# Fitting antibody side chains to a Haloterrigena DUF7344 protein

How can an antibody cover oily side chains when acidic and basic ones lie right beside them? That was the problem posed by a mostly helical site on a DUF7344 domain-containing protein from Haloterrigena. Every structure here, and every verdict on whether binding rose, fell or held, came from computation rather than measurement.

Target sequence: MTGEPPIDGVGSGPYLDEFFAALANYRRRCVLHYLRAEGRASLGGIARQIAAWERAYRSDIGSAELLDRIEIELFHIHLPRLREVSLVGYDRQTSLVIYRDPPDIVKAILDLCTSRDIPS

Starting antibody Fv: VH: QVQLQESGPGLVKPSQTLSLTCTVSAYSITSQYFMNWIRQHPGKGLEWIGYIFKSSTAYYNPSLKSRVTISRDTSKNQFSLKLSSVTAADTAVYYCARLDEDKALSSWGQGTTLTVSS VL: DIQMTQSPSSLSASVGDRVTITCRASQNIYSYLAWYQQKPGKVPKPLIYSASTLQSGVPSRFSGSGSGTDFTLTISSLQPEDVATYFCHQSYNPLLTFGAGTKLELK

A model of the two together, with the target as the first chain:
């Protein structure tokens, strides 16, 4: 339980709110689902996968413009929110988003969400 | 590492369409994404007009959205601003600028003055 | 969209003074705020990104702080070349917005 100072609170109740807020979005969970399998990916690659998963649930999705708008949303909102809680990183040299091994509670939440988030 | 240069007519009459061009010098296509137009009225602050991502997808300032189009000509390394139905209120210095990976406008052109005069 | 309120609109200070400029967002923008300096007759240039990270080449007397909705740019010891207008800018929402600017003058 106890880790490095001041990480004693990592995964504890007060810090758990930050993880729930980060996970309270379908596209942010999709980023983590994809990167958990891939380790690292480009913003465009993540957006393509999200578009593919959304297309399975919503028949009105499929334009190249939609793909761009997902990538723009990732750039401005979702990747910054995930980086802020250290669930992903970013490598400037390669322009790749990098999976950070998350706390067990986050892994458990993602496991519970998988059947609802990812089409079978 | 991105260099930007605006060009335009300098003077436009009311009700016409303003057309400006930004020429881009860059090493890679990804360093040309998120190209912005920003204007500054005389003695005033900065107003964001919009940006274009890649070749066609754009976001616009809601107050200008009905009059503005930003487009890109990748064969000429250019992107453009069209603003329709101009009035004296559109008189400003117009800048092109790139939004970088840190979400900063890190590269700016020198600006081009546009005057709307009857 | 997100409104950015900058204060003061102008201020005068002496060389060596500590100067503080504030920026308030109408909603949570986390840390996705940048500061720009525009010297008279010049184009704006970035000073700070991600609320507190100095852009390369910016003197260490500049610092930024804040998160959420309230942000501060500080100049620890004002120099004559710091006469400029300072703008904040949010990039959390894809519809980018600037503060109205703070004009800084020497006394």
């Amino acid at each position: 339980m106890t880790g490095e100072p001041p990480i004693d609170g990592v995964g504890s109740g007060p810090y758990l709110d930050e993880f729930f807020a980060a996970l309270a979005n379908y596209r942010r969970r999709c980023v983590l689902h994809y990167l958990r399998a891939e380790g690292r990916a480009s913003l465009g690659g993540i957006a393509r996968q999200i578009a593919a998963w959304e297309r399975a649930y919503r028949s009105d999705i499929g334009s190249a413009e939609l793909l761009d708008r997902i990538e723009i949303e990732l750039f401005h909102i979702h990747l910054p929110r995930l980086r802020e809680v250290s669930l992903v990183g970013y490598d400037r040299q390669t322009s790749l988003v990098i999976y950070r091994d998350p706390p067990d509670i986050v892994k458990a939440i993602l496991d519970l969400c998988t059947s609802r988030d990812i089409p079978s | 590492q991105v260099q930007l240069q605006e060009s335009g007519p300098g003077l436009v009459k009311p009700s016409q369409t303003l057309s400006l061009t930004c020429t881009v010098s860059a090493y890679s296509i990804t360093s040309q994404y998120f190209m912005n137009w920003i204007r500054q009225h005389p003695g005033k602050g900065l107003e964001w007009i919009g940006y274009i991502f890649k070749s066609s997808t754009a976001y616009y300032n809601p107050s200008l959205k009905s009059r503005v189009t930003i487009s890109r000509d990748t064969s000429k390394n250019q992107f453009s601003l069209k603003l329709s139905s101009v009035t004296a209120a559109d008189t400003a210095v117009y800048y092109c600028a790139r939004l970088d990976e840190d979400k900063a406008l890190s590269s700016w052109g020198q600006g081009t003055t546009l005057t709307v005069s009857s | 969209d997100i409104q950015m309120t900058q204060s003061p609109s102008s201020l005068s200070a002496s060389v060596g003074d500590r100067v503080t400029i504030t920026c308030r967002a109408s909603q949570n923008i986390y840390s996705y705020l940048a500061w720009y300096q525009q010297k008279p007759g010049k184009v704006p240039k970035p000073l700070i990104y991600s609320a507190s990270t100095l852009q390369s080449g910016v003197p260490s007397r500049f610092s930024g702080s804040g998160s959420g909705t309230d942000f501060t740019l500080t100049i620890s010891s004002l120099q004559p070349e710091d006469v400029a207008t300072y703008f904040c800018h949010q990039s959390y929402n894809p519809l980018l917005t600037f503060g109205a600017g703070t004009k800084l003058e020497l006394k």

Numbering runs sequentially along each chain, without an antibody scheme. Antibody residues are labelled heavy or light. The target's site combined nonpolar I72, F75, I77 and P80 with polar H76 and Y90, acidic E65, D68, E71 and E84, and basic R69, R81 and R92. Each round was compared with the reference, the best design up to that point.

## Round 1: light Y32V + N93S

Light Y32, in CDR-L1, lay against target P80 and hydrogen-bonded to its backbone, while light N93, in CDR-L3, had no lasting contact. Once both mutations were introduced, the predicted interaction strengthened, and this design became the reference.

Light V32 kept the P80 contact without the hydrogen bond, and light S93 grazed target H76. A compact nonpolar group may suit the proline ring, but these contacts did not clearly explain the gain.

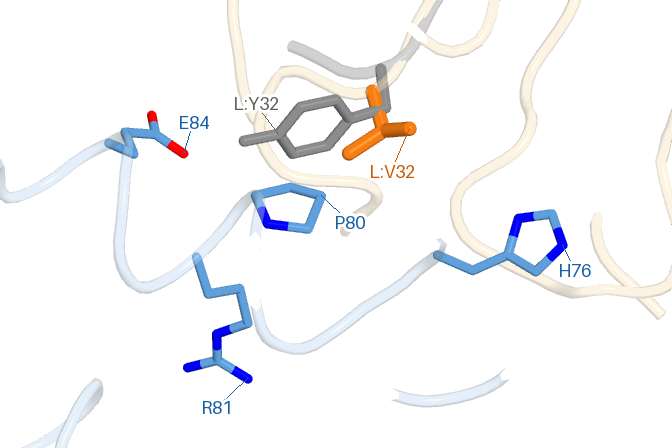
Light Y32V, with the old side chain gray, the new one orange and target H76, P80, R81 and E84 blue. Dashes in these pictures mark polar contacts in a single prediction; the text counts only contacts that most of the models share.

## Round 2: heavy F53K + E101G

Heavy F53, in CDR-H2, covered target D68, E71 and I72, and heavy E101, in CDR-H3, rested on target Y90. Predicted binding went down sharply.

No reliable bound arrangement emerged. Lysine might seem a natural partner for two acids, but it probably could not replace the ring's broad surface. Glycine also removed the side chain facing Y90.

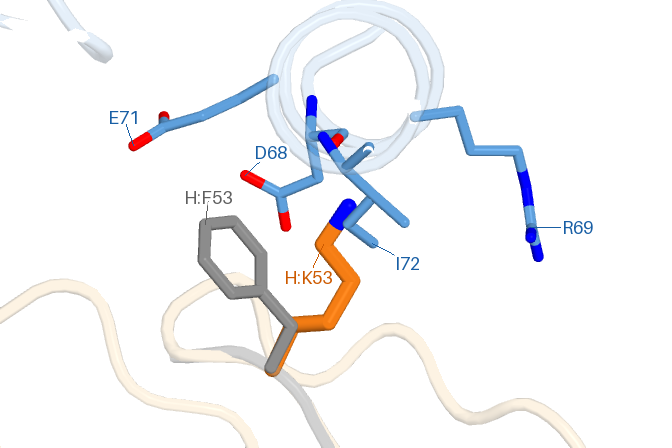
Heavy F53K overlaid on the reference pose, with target D68, R69, E71 and I72.

## Round 3: heavy F53Y + Y59T

This round changed the heavy F53 ring and its CDR-H2 neighbour heavy Y59, which touched target I72 and hydrogen-bonded to target R69. Modelled binding was left essentially unchanged, so the reference stayed.

Heavy Y53 preserved the ring's contacts and added a hydrogen bond to target E71. Heavy T59 still bonded to R69 but lost I72, and heavy Y51 packed less against target H76. Gains and losses may have cancelled.

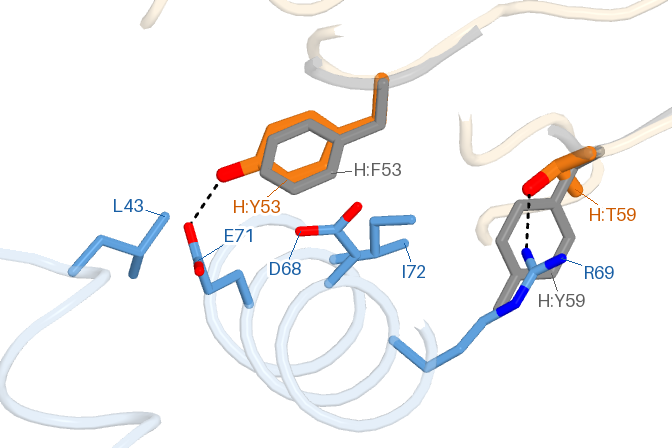
Heavy F53Y + Y59T, with target D68, R69, E71 and I72.

## Round 4: heavy F53P + T57S

Alongside heavy F53, heavy T57 of CDR-H2 hydrogen-bonded to target D68 and leaned on D68 and R69. The computed call was far worse.

Heavy P53 only brushed target I72, and heavy S57 scarcely reached D68. The antibody shifted, losing the salt bridge from heavy K54 to target E71 while gaining others through CDR-H3. The smaller residues probably left this helix poorly supported.

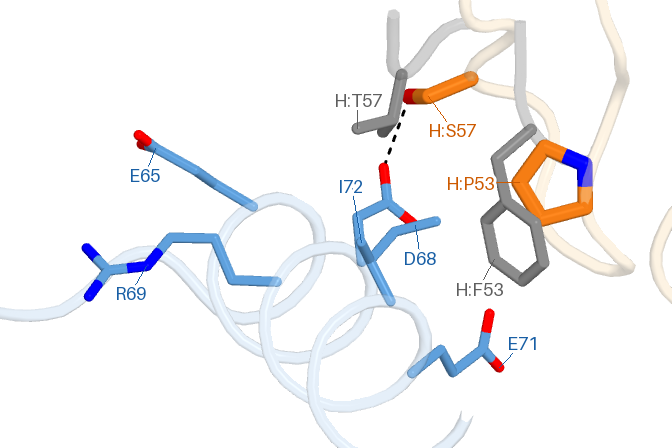
Heavy F53P + T57S, with target D68, R69, E71 and I72.

## Round 5: heavy E101D + K103H

In CDR-H3, heavy E101 touched target Y90, while heavy K103 lay on target F75 and hydrogen-bonded to its backbone. Introducing the pair raised predicted affinity, and the result became the reference.

Heavy D101 kept the Y90 contact and added a hydrogen bond. Heavy H103 retained both F75 interactions, and light S91 gained another hydrogen bond to target H76. The shorter acid may have met Y90 at a better angle, and histidine may have fitted F75 well, but their contributions could not be separated.

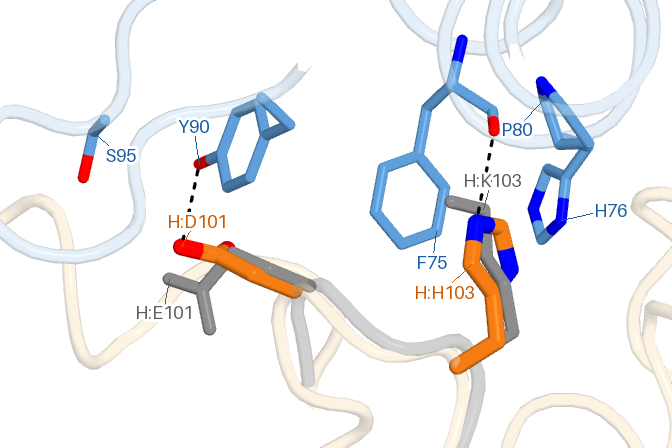
Heavy E101D + K103H, with target F75, H76, P80 and Y90.

## Round 6: heavy Q32P + A58T

Heavy Q32, in CDR-H1, made no persistent contact, and heavy A58, in CDR-H2, just skimmed target R69. The mutant was expected to grip about as tightly as the reference and was not kept.

Heavy P32 grazed target E71, and heavy T58 remained marginal to R69. Both probably lay too far out to matter.

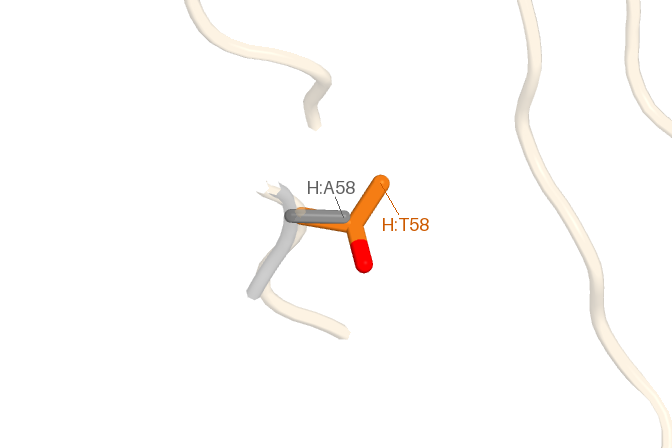
Heavy A58T, with no target residue close enough to be drawn.

## Round 7: heavy A58T + light S91A

The peripheral heavy A58 was changed together with light S91, a CDR-L3 residue that bonded to target H76 through both backbone and side chain. The modelled interaction persisted essentially unaltered, as did the reference.

Heavy T58 again hardly touched target R69. Light A91 kept the backbone bond, suggesting that the serine hydroxyl was dispensable.

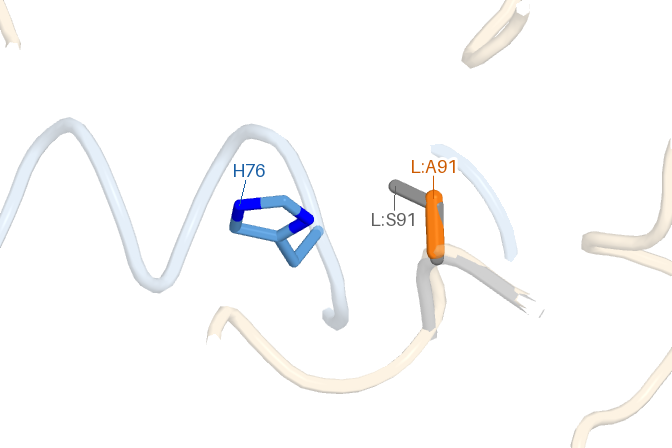
Light S91A, with target H76.

## Round 8: heavy T57L + light S91L

Heavy T57 hydrogen-bonded to target D68 and touched D68, R69 and I72, while light S91 held target H76. Predicted binding stayed put, and the pair was dropped.

Heavy L57 lost the hydrogen bond but extended its packing to target E65, plausibly an even trade. Light L91 kept the backbone bond, which needs no particular side chain.

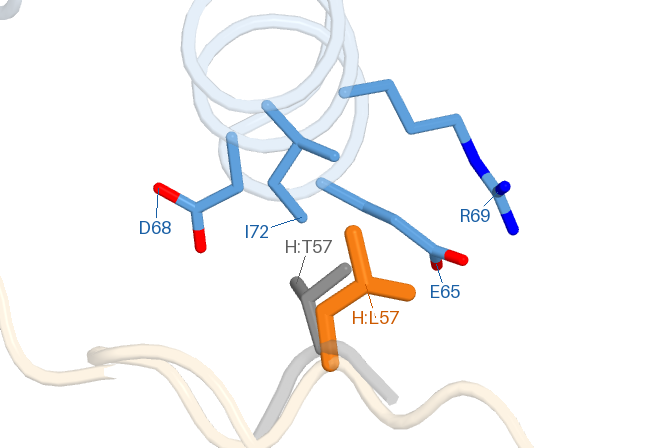
Heavy T57L, with target E65, D68, R69 and I72.

## Round 9: heavy F53L + H103E

Heavy F53 spanned target D68, E71 and I72, and heavy H103 lay on target F75 and bonded to its backbone. With both replaced, computed binding was greatly weakened.

The model found no dependable pose. Leucine is nonpolar but lacks a flat face, and glutamate may have placed a poorly compensated charge against F75. Either could have been responsible.

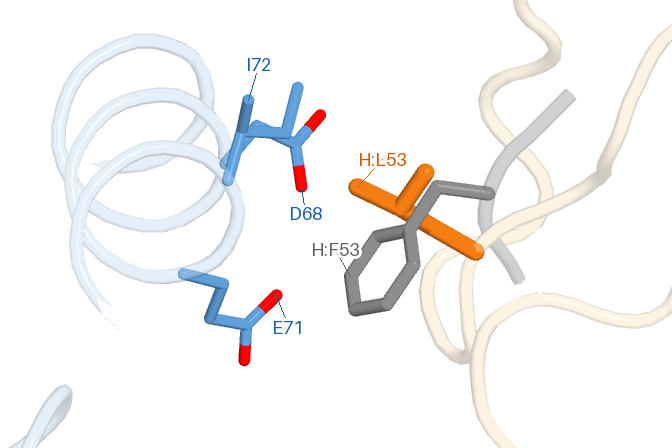
Heavy F53L, with target D68, E71 and I72.

## Round 10: heavy Y51L + L99W

Heavy Y51, in CDR-H2, both pressed on and hydrogen-bonded to target H76. Heavy L99, in CDR-H3, touched target F75. The predicted call was much worse.

The complex could not be placed with confidence. Leucine could not supply the tyrosine's hydrogen bond, and tryptophan may have crowded F75.

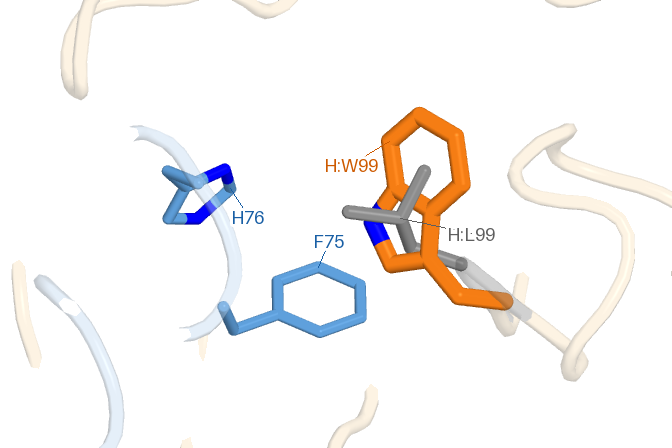
Heavy L99W overlaid on the reference pose, with target F75 and H76.

## Round 11: light Y30E + S93T

Light Y30, in CDR-L1, hydrogen-bonded to target R81 and lay across R81 and E84, whereas light S93 only brushed target H76. Introducing these mutations lowered modelled affinity.

Light E30 formed a salt bridge with R81 but also approached the negative E84, and light Y92 lost its R81 contact. Light T93 stayed marginal. Repulsion and lost packing probably outweighed the new attraction.

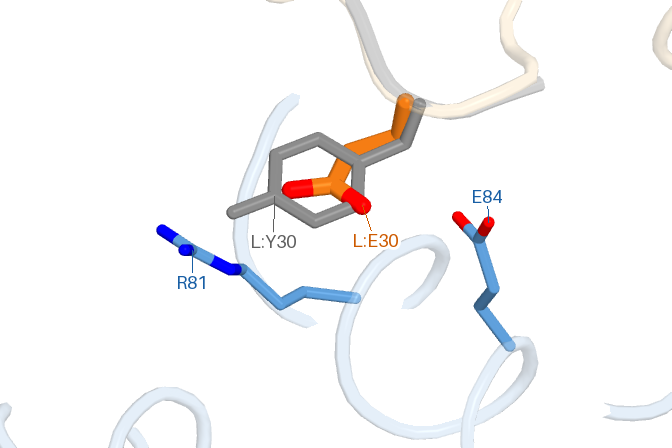
Light Y30E, with target R81 and E84.

## Round 12: heavy F53D + light V32S

Heavy F53 covered target D68, E71 and I72, and light V32 sat against target P80. The mutant was predicted to grip far more loosely than the reference.

Heavy D53 scarcely reached I72, light S32 merely grazed H76 and P80, and heavy T57 and Y59 lost their hold on target R69. Both mutations removed nonpolar surface, and aspartate was probably unwelcome near two acids.

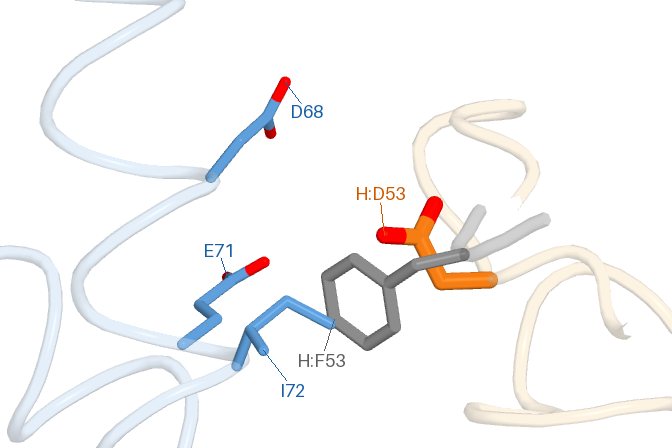
Heavy F53D, with target D68, E71 and I72.

## Round 13: heavy K54G + H103G

Heavy K54, in CDR-H2, formed a salt bridge with target E71, and heavy H103 engaged target F75. Once both became glycine, the computed interaction weakened.

The salt bridge vanished, heavy G103 hardly met F75, and contacts with target R69 were lost too. Glycine offered neither charge nor packing, and may also have loosened the loops.

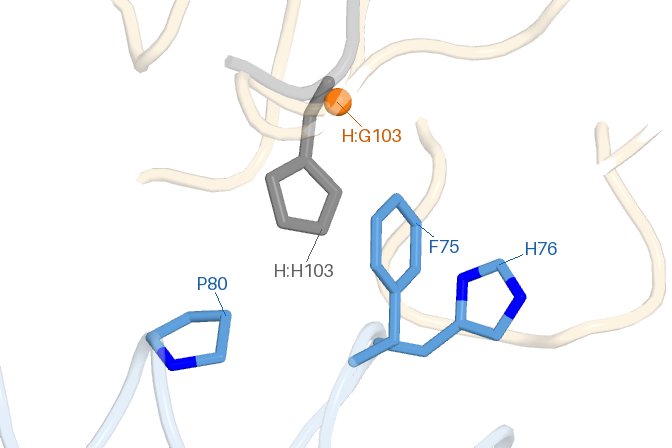
Heavy H103G, with target F75, H76 and P80.

## Round 14: heavy T57D + light P94Y

Heavy T57 hydrogen-bonded to target D68 and touched D68, R69 and I72. Light P94, in CDR-L3, nestled against target I72 and H76. Predicted binding went down.

Heavy D57 kept I72 but brought its negative charge near D68. Light Y94, although larger, only skimmed the proline's partners. Since leucine had been tolerated at heavy 57, repulsion or a poor tyrosine fit seemed likelier causes than the lost hydrogen bond.

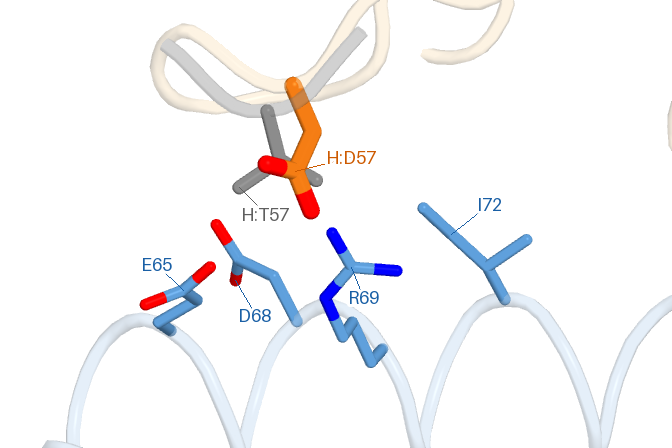
Heavy T57D, with target E65, D68, R69 and I72.

## Round 15: heavy A58Q + H103I

Heavy A58 grazed target R69, while heavy H103 packed against target F75 and bonded to its backbone. When the pair was introduced, modelled binding was weakened.

Heavy Q58 found no stable partner. Heavy I103 touched F75 and target P80 without the hydrogen bond, and heavy T57 lost R69. Isoleucine's branching near the backbone may have fitted poorly, though the glutamine could also have disturbed its loop.

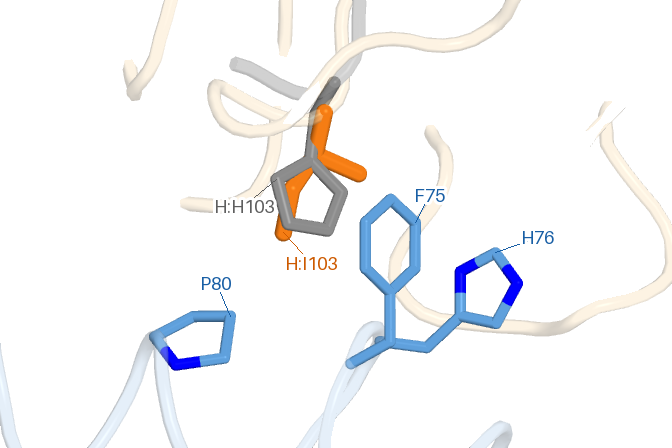
Heavy H103I, with target F75, H76 and P80.

## Round 16: heavy Y51R + D101G

Heavy Y51 and heavy D101 each combined packing with a hydrogen bond, to target H76 and Y90 respectively. The computed call was far worse.

Heavy R51 still bonded to H76 but no longer packed against it. Heavy G101 left Y90, its backbone bonding to target R83 instead, and heavy F34 lost target I72. Hydrogen bonds alone apparently could not replace a close fit.

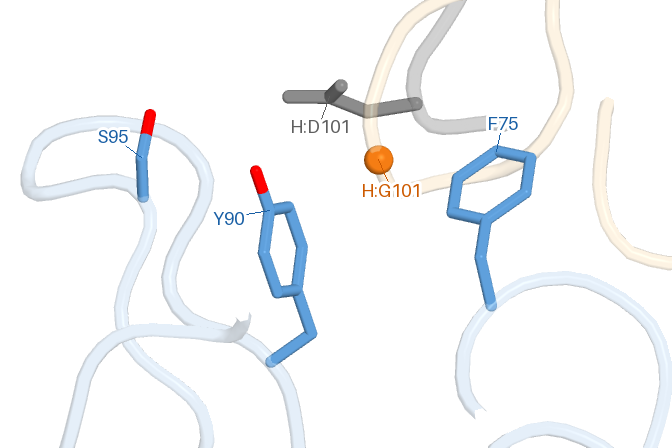
Heavy D101G, with target F75, Y90 and S95.

## Round 17: heavy H103L + light S91A

Heavy H103 lay on target F75 and bonded to its backbone, and light S91 bonded twice to target H76. Introducing both mutations preserved predicted affinity, leaving the reference in place.

Heavy L103 packed against F75 and H76, light A91 kept its backbone bond, and light Y92 gained a hydrogen bond to target R81. The bond to the F75 backbone thus appeared replaceable, given a well-fitting side chain.

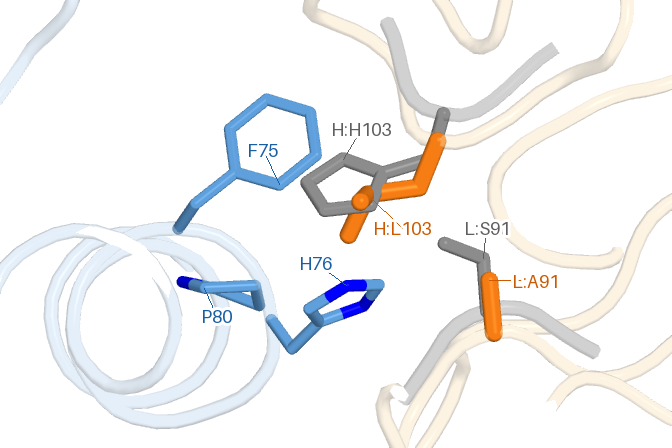
Heavy H103L + light S91A, with target F75, H76 and P80.

## The resulting design

The best design came from round 5 and carried light Y32V + N93S and heavy E101D + K103H. It was predicted to bind far better than the start, with a confidently modelled interface.

Final sequence: VH: QVQLQESGPGLVKPSQTLSLTCTVSAYSITSQYFMNWIRQHPGKGLEWIGYIFKSSTAYYNPSLKSRVTISRDTSKNQFSLKLSSVTAADTAVYYCARLDDDHALSSWGQGTTLTVSS VL: DIQMTQSPSSLSASVGDRVTITCRASQNIYSVLAWYQQKPGKVPKPLIYSASTLQSGVPSRFSGSGSGTDFTLTISSLQPEDVATYFCHQSYSPLLTFGAGTKLELK

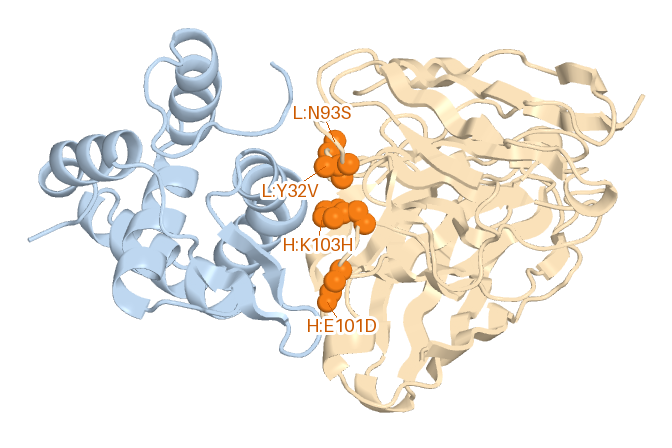
The final complex, with the target pale blue, the antibody pale orange and the changed side chains as orange spheres.

## What the predictions favored

Because mutations came in pairs, these preferences are inferences. At the centre, the predictions favored close packing on target I72, F75 and H76, supplied by heavy F34, Y51, F53 and L99 and light P94. Heavy 53 appeared to need an aromatic ring, since tyrosine was tolerated while every nonaromatic replacement accompanied a large predicted loss. Heavy 51 fared best as tyrosine, both covering and bonding to H76. Heavy 103 suited histidine or leucine, and light 91 seemed to contribute mainly through its backbone.

Around that centre, the models favored lysine at heavy 54 for target E71, threonine or leucine at heavy 57, and aspartate at heavy 101 for target Y90, with heavy D102 pairing with target R92. Light 32 suited valine against target P80, and light 30 suited a neutral tyrosine spanning target R81 and E84.

The predictions disfavored acids near target D68, E71 or E84, even with an arginine close by. They also disfavored glycine in place of contacting side chains, and designs that added bulk at heavy 99 or light 94.